An arginine, long and positively charged, stands out among the leucines and isoleucines on one helical surface of our target, Biogenesis of lysosome-related organelles complex 1 subunit 7 from Trichoplax. The binder is a 70-residue helical miniprotein. All structures and binding outcomes here are computed estimates, and none has been measured.

Target: MDASKNDALERHDNLSDGIFNLLHPILERLNGKLENVRATQSLLDENILRLIVDLRELHKLQDIPIPLDSYIKKLQLAKRKISSVNTILQNSKDRLEKLHQNIATETRKKKNLT

Starting binder: DDDDDDEDETEFERILRYYLRQAKAIDLLITILEGFVAGDEDVIAATLEEIKDMDPDDIAILAEIVAALA

The two are predicted to dock like this:
């Protein structure tokens, strides 16, 4: 733990405890937001895949007077964007879990010292 | 305009762009929180400078997430 300000405070551990206690509810709410985004992205991915399959079935059942290739290409691009979001969110989930463990570890250490 | 789309772009494409920006904003917030937990002032400062250079739409999304955390 770095010496923050010897001029202001010499109990840097107490200040760290305060910051970790403030961060804990923020991390919980951020985790909730992250899970909502992941759930929405999973639903979108499922719906896009189902729509692509349905469009291909309609194309097979009908003559080809509809510009289905253009719609399918747009849906495939959307699926790539969803994959990018899921990659970012998976990394974010891993990082947030590590932060939660770091904060929980520091809180448990403080309890043992009391 | 040359496409003559009634809705400009599909609402679906607009929603996907919003979620991509939202995921990036969440990742950025986690980076700052990592800096605070580690006490890494260089990470905090660099991330704040990145936020200053962000597109106004991205800043608005970031602000929405921060407000929801408060």
């Amino acid at each position: 733990m770095d010496a923050s300000k010897n001029d202001a405070l010499e109990r840097h551990d107490n200040l760290s405890d305060g910051i970790f206690n403030l961060l804990h509810p923020i991390l919980e709410r951020l985790n909730g937001k992250l899970e909502n985004v992941r759930a929405t992205q999973s639903l979108l991915d499922e719906n896009i895949l189902r729509l692509i399959v349905d469009l291909r079935e309609l194309h097979k059942l009908q003559d080809i007077p509809i510009p289905l290739d253009s719609y399918i290409k747009k849906l495939q691009l959307a699926k790539r964007k969803i994959s990018s979001v899921n990659t970012i969110l998976q990394n974010s989930k891993d990082r947030l879990e590590k932060l939660h463990q770091n904060i929980a570890t520091e809180t448990r250490k403080k309890k043992n010292l009391t | 305009d040359d496409d003559d789309d009634d809705e400009d772009e599909t609402e679906f494409e607009r929603i996907l762009r919003y979620y991509l920006r939202q995921a990036k904003a969440i990742d950025l917030l986690i980076t700052i929180l990592e800096g605070f937990v580690a006490g890494d002032e260089d990470v905090i400062a660099a991330t704040l400078e990145e936020i200053k250079d962000m597109d106004p739409d991205d800043i608005a999304i970031l602000a929405e997430i921060v407000a929801a955390l408060a």

Changes always refer to the binder. Each mutant is built from, and compared with, the parent sequence, meaning the best design so far. The starting binder cannot be placed reliably on the target.

Q: What does K24M+I30W+L69I do?

A: It underperforms in silico. Helix 1 loses a charge and gains a bulky ring, while helix 3 swaps similar side chains. Neither design docks convincingly, so contacts cannot tell us why.

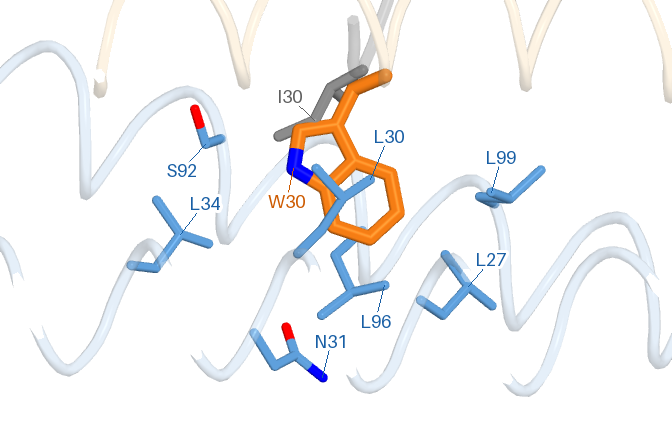
I30W near target L30, L34 and L96, with the old side chain in gray, the new one in orange and target residues in blue. Dashes in these pictures mark polar contacts in a single prediction; the discussion ignores those that don't recur across predictions.

Q: How about F12N+I30V+E34M, all in helix 1?

A: Predicted binding is reduced. An aromatic ring, a methyl group and a negative charge go at once, and without a trustworthy pose we cannot assign blame.

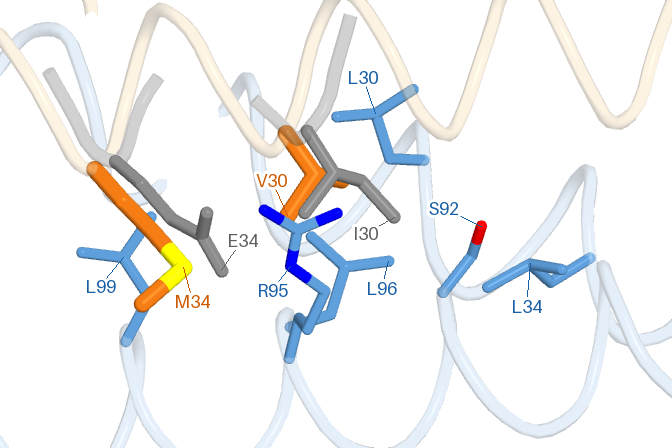
I30V and E34M near target R95, L96 and L99.

Q: What if helix 1 takes lysines, with L20K+D27K?

A: This is computed to be unfavorable. Positive charges replace a hydrophobic side chain and an acidic one, but the pose remains too uncertain to read.

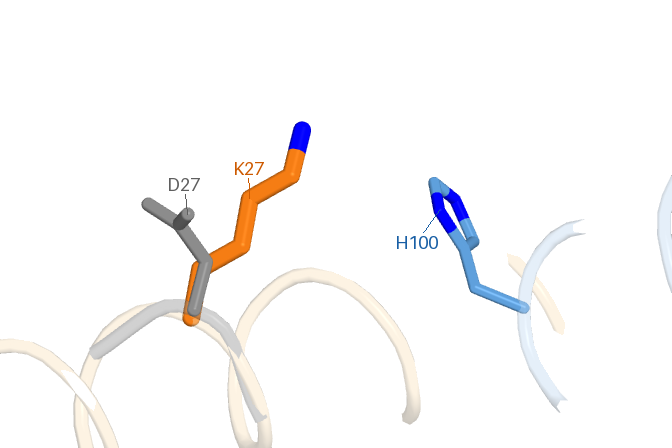
D27K near target H100, with the old binder laid onto the new pose.

Q: And I65T alone?

A: Predicted binding is essentially unchanged. Threonine makes this helix 3 position smaller and more polar, and the binder still has no settled placement.

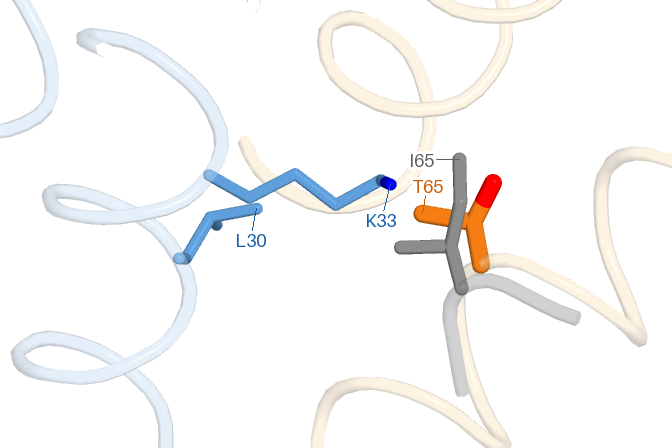
I65T near target L30 and K33.

Q: Where does L20R+I30T+L69I take us?

A: It comes out about level in silico. Helix 1 becomes more polar, but a tie between unreliable poses says little about what an interface tolerates.

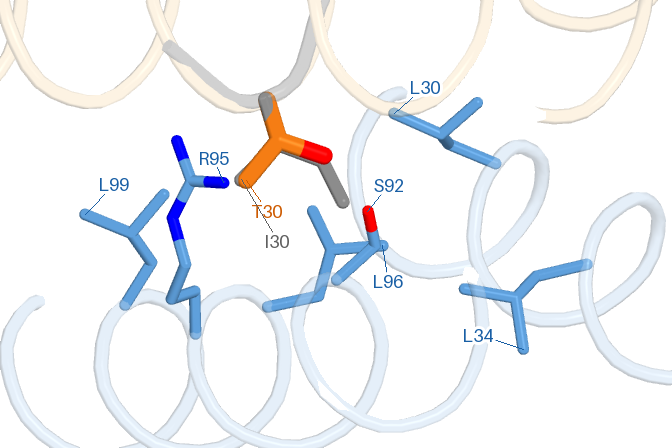
I30T near target L30, R95 and L96.

Q: What comes of Y19I+A23V+D27M?

A: There is no clear predicted gain or loss. Making this stretch of helix 1 more hydrophobic leaves the docking unresolved.

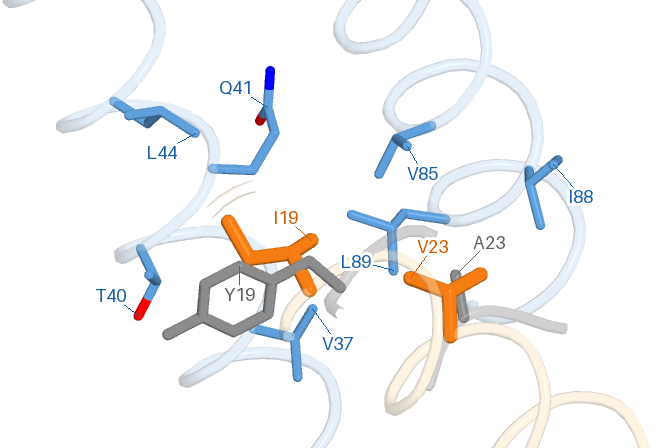
Y19I and A23V near target V37, Q41, I88 and L89.

Q: How does D27N+L69F fare?

A: The pair is expected to hurt. It removes a charge from helix 1 and adds a ring to helix 3, with no dependable contacts to explain the result.

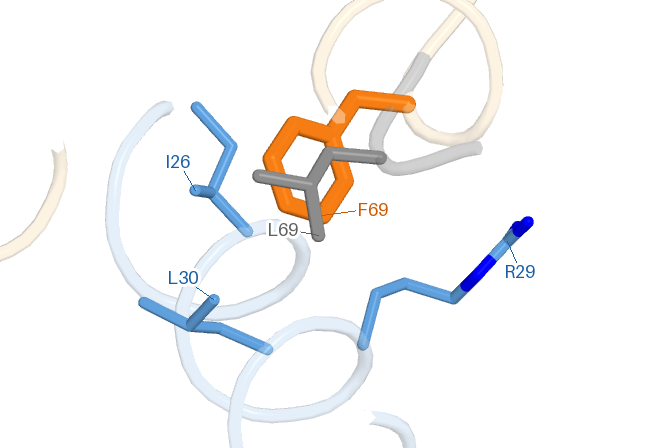
L69F near target I26, R29 and L30.

Q: What about T31N+E34V+I65F?

A: We get a predicted loss. Valine and asparagine are relatively poor helix formers, which might matter in helix 1, but again there is no credible interface to inspect.

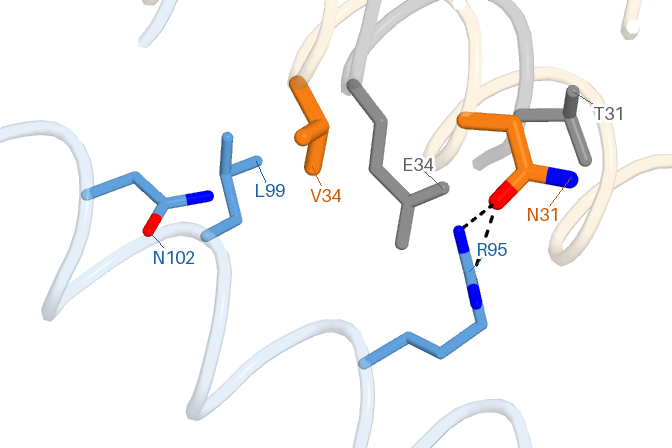
E34V and T31N near target R95, L99 and N102.

Q: What happens with I30V+I59K?

A: Predicted binding is improved, and this mutant becomes the parent sequence. A well-defined pose appears, with binder V30, in helix 1, resting against target R95 and L96. Valine plausibly suits both the leucine and the hydrocarbon stem of the arginine. Binder K59, in helix 3, makes no consistent contact with the target, though it could act through the binder's own fold. Neither change earns the credit alone, and I30V also appeared in an earlier mutant that underperformed.

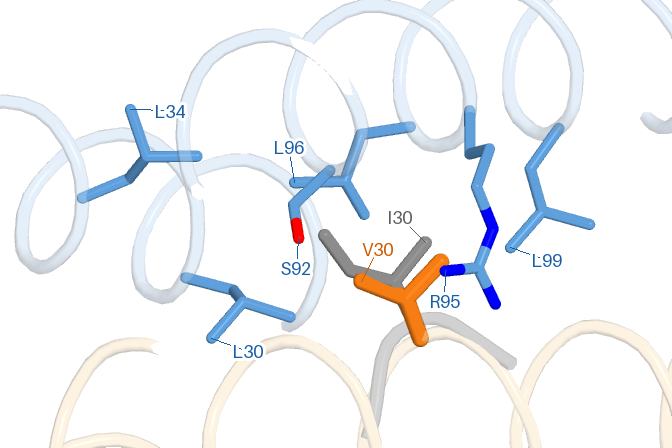
I30V near target S92, R95 and L96.

Q: What does A23S+L29F+E34M do to helix 1?

A: It brings a large predicted loss, and the pose is no longer reliable. In the parent sequence, binder A23 lies against target I88 and L89, and binder L29 against target L30. Binder E34 touches target L99 and forms a salt bridge with target R95, which methionine cannot do. Added polarity at 23, added bulk at 29 or the missing charge could each be responsible.

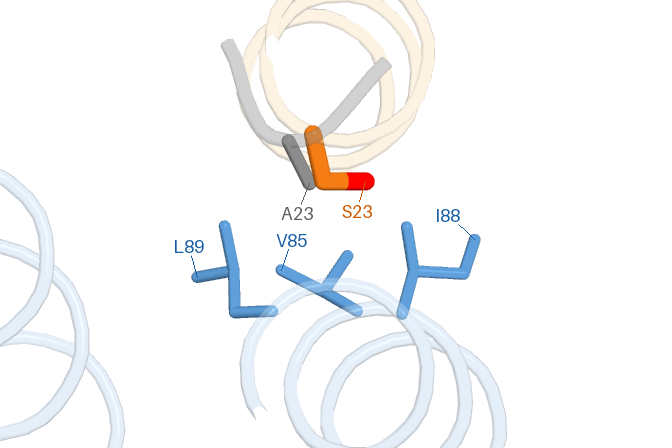
A23S near target V85, I88 and L89.

Q: And Q22Y+V30D?

A: This is computed to be strongly unfavorable, leaving the placement uncertain. Binder Q22 only grazes target K33 and V37, whereas binder V30 nestles against target R95 and L96. Aspartate might seem a good partner for the arginine, but burying a charge beside leucine is probably costly. The tyrosine may contribute too.

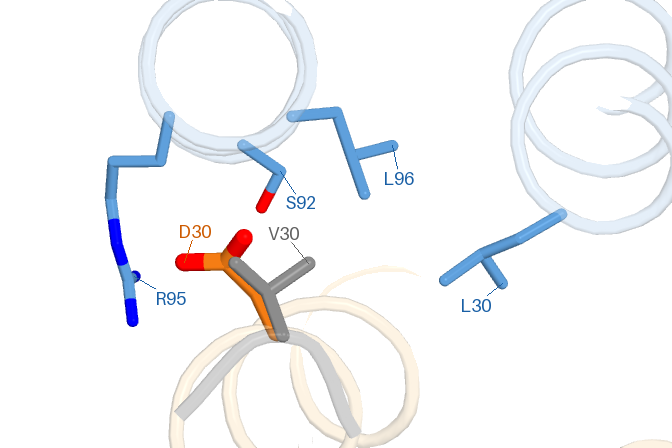
V30D near target R95 and L96, with the mutant laid onto the parent sequence's pose.

Q: What is the effect of E34R by itself?

A: Predicted binding is sharply reduced, and the defined pose is lost. The glutamate pairs with target R95 and leans on target L99. Arginine keeps a long side chain but reverses the charge, so attraction to target R95 likely turns into repulsion.

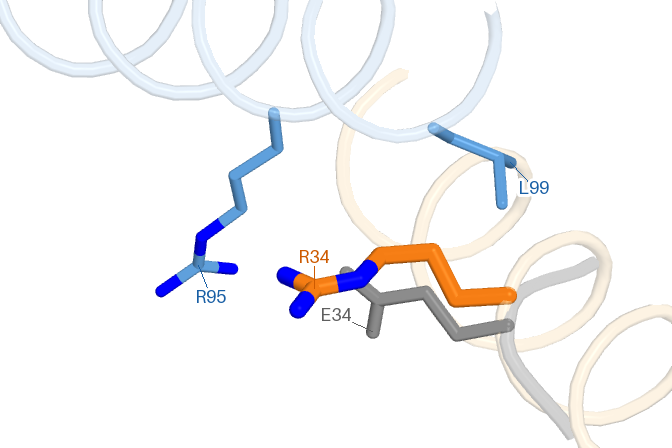
E34R near target R95 and L99.

Q: What about A23L?

A: It underperforms by a wide margin in silico, with no dependable pose. Alanine's methyl group sits against target I88 and L89. Leucine matches their chemistry, so the likely problem is size: the helices seem to approach too closely to admit it. Valine here was part of an earlier tie, but that parent sequence had no firm pose to lose.

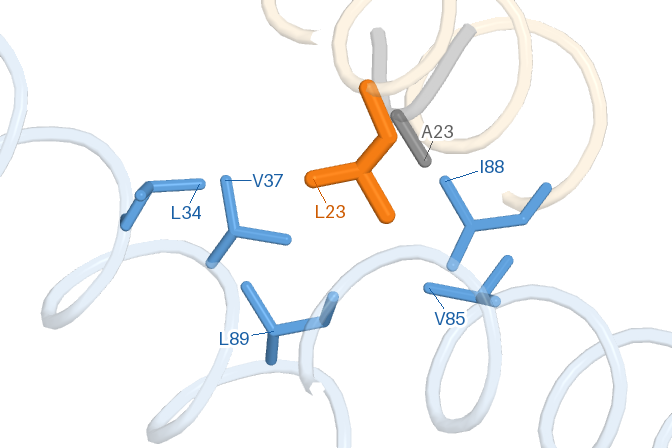
A23L near target V85, I88 and L89.

Q: How does D5E+D57N+A68S compare?

A: It yields a predicted gain, and all three changes are carried forward. Binder position 5, in a loop, and position 57, in helix 3, have no stable target contact before or after. Binder S68, also in helix 3, brushes target R29 just as the alanine did. Elsewhere, binder F12 now reaches target A78, but the contacts do not reveal which change matters or why.

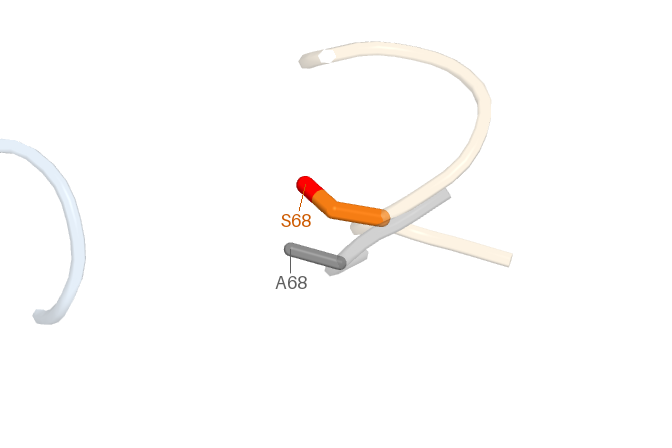
A68S, with no target residue close enough to be drawn.

Q: What follows from I26L, a swap of isomers?

A: It is expected to hurt, so isoleucine stays. In helix 1, binder I26 contacts target L30 and L34; leucine keeps L34 but exchanges L30 for target K33. Binder Y19 also picks up target Q41 and L44, yet that does not compensate. Isoleucine's branch near the backbone may simply fit this hydrophobic patch better.

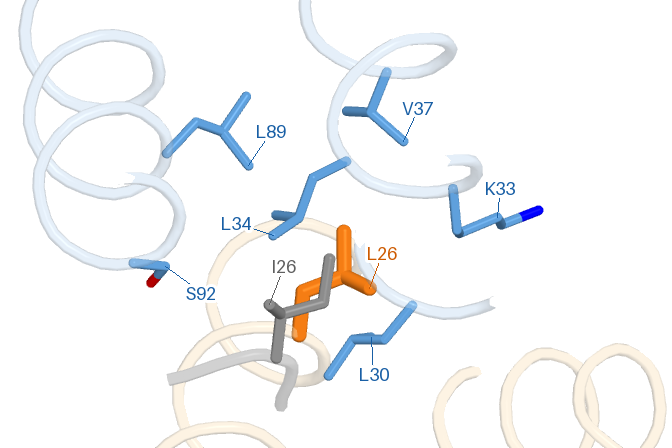
I26L near target L30, K33 and L34.

Q: What does Y19N do?

A: It produces a large predicted gain and becomes the parent sequence. The tyrosine, in helix 1, lies against target V37 and T40. Asparagine keeps both contacts and adds a hydrogen bond to target Q41. Elsewhere, binder F12 meets target L75, binder Q22 hydrogen-bonds to target K33, and binder I26 also touches that lysine. A compact amide appears to suit this partly polar spot and may let the whole helix settle. Isoleucine, tried earlier here alongside other changes, offers no such side-chain hydrogen bond.

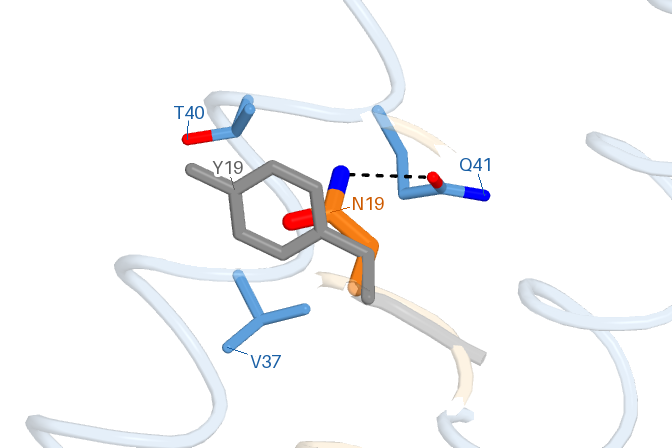
Y19N near target V37, T40 and Q41.

Q: And A70G, at the binder's C-terminus?

A: Predicted binding is about the same, so alanine is retained. Either residue hydrogen-bonds to target R29 through its backbone, which probably explains why the methyl group matters little. Binder F36 loses contact with target L23, at no evident cost.

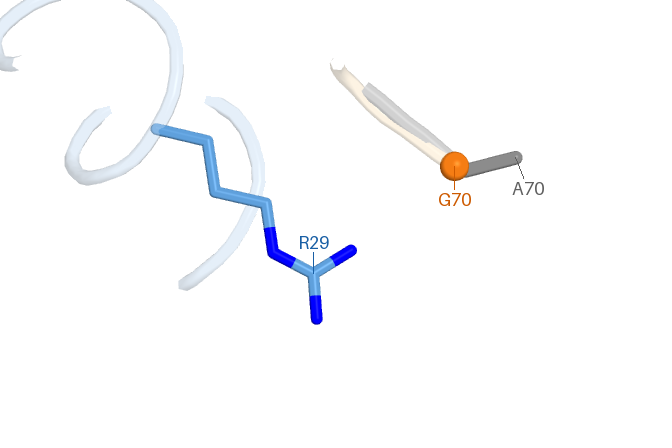
A70G near target R29.

The best design overall carries D5E+Y19N+I30V+D57N+I59K+A68S. It far outperforms the starting binder in silico, and its interface is predicted with confidence.

Final binder: DDDDEDEDETEFERILRYNLRQAKAIDLLVTILEGFVAGDEDVIAATLEEIKDMDPNDKAILAEIVASLA

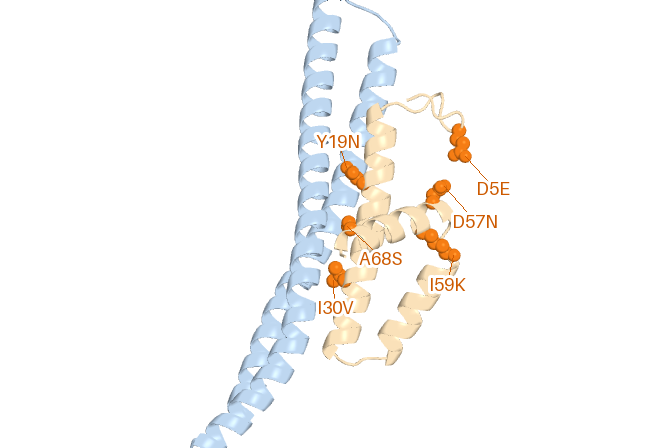
The whole final complex, with the target in pale blue, the binder in pale orange and side chains that differ from the start as orange spheres.

So what does this target want? The predictions favor one long helix, binder helix 1, laying well-fitted hydrophobic side chains along the target's helices. Binder A23 should stay small against target I88 and L89, and binder I26 is preferred to leucine beside target L30 and L34. Binder V30 supplies a compact nonpolar group against target R95 and L96, although it was never tested alone. Binder F12, L16, L20, L29, L33, F36 and V37 extend this surface, with I65 and L69 adding support from helix 3. Their roles rest mainly on modelled contacts.

The predictions also favor specific polar partners. Target R95 forms salt bridges with binder E34 and D27 and a hydrogen bond with binder T31, with the most direct evidence supporting E34. A small amide at binder position 19 pairs with target Q41. In the model, binder Q22 also pairs with target K33, binder E13 with target K74, and the binder's C-terminal backbone with target R29.

On these predictions, avoid a positive charge at binder position 34, bulk at 23, leucine at 26, a return to tyrosine at 19 and, less certainly, an acid at 30.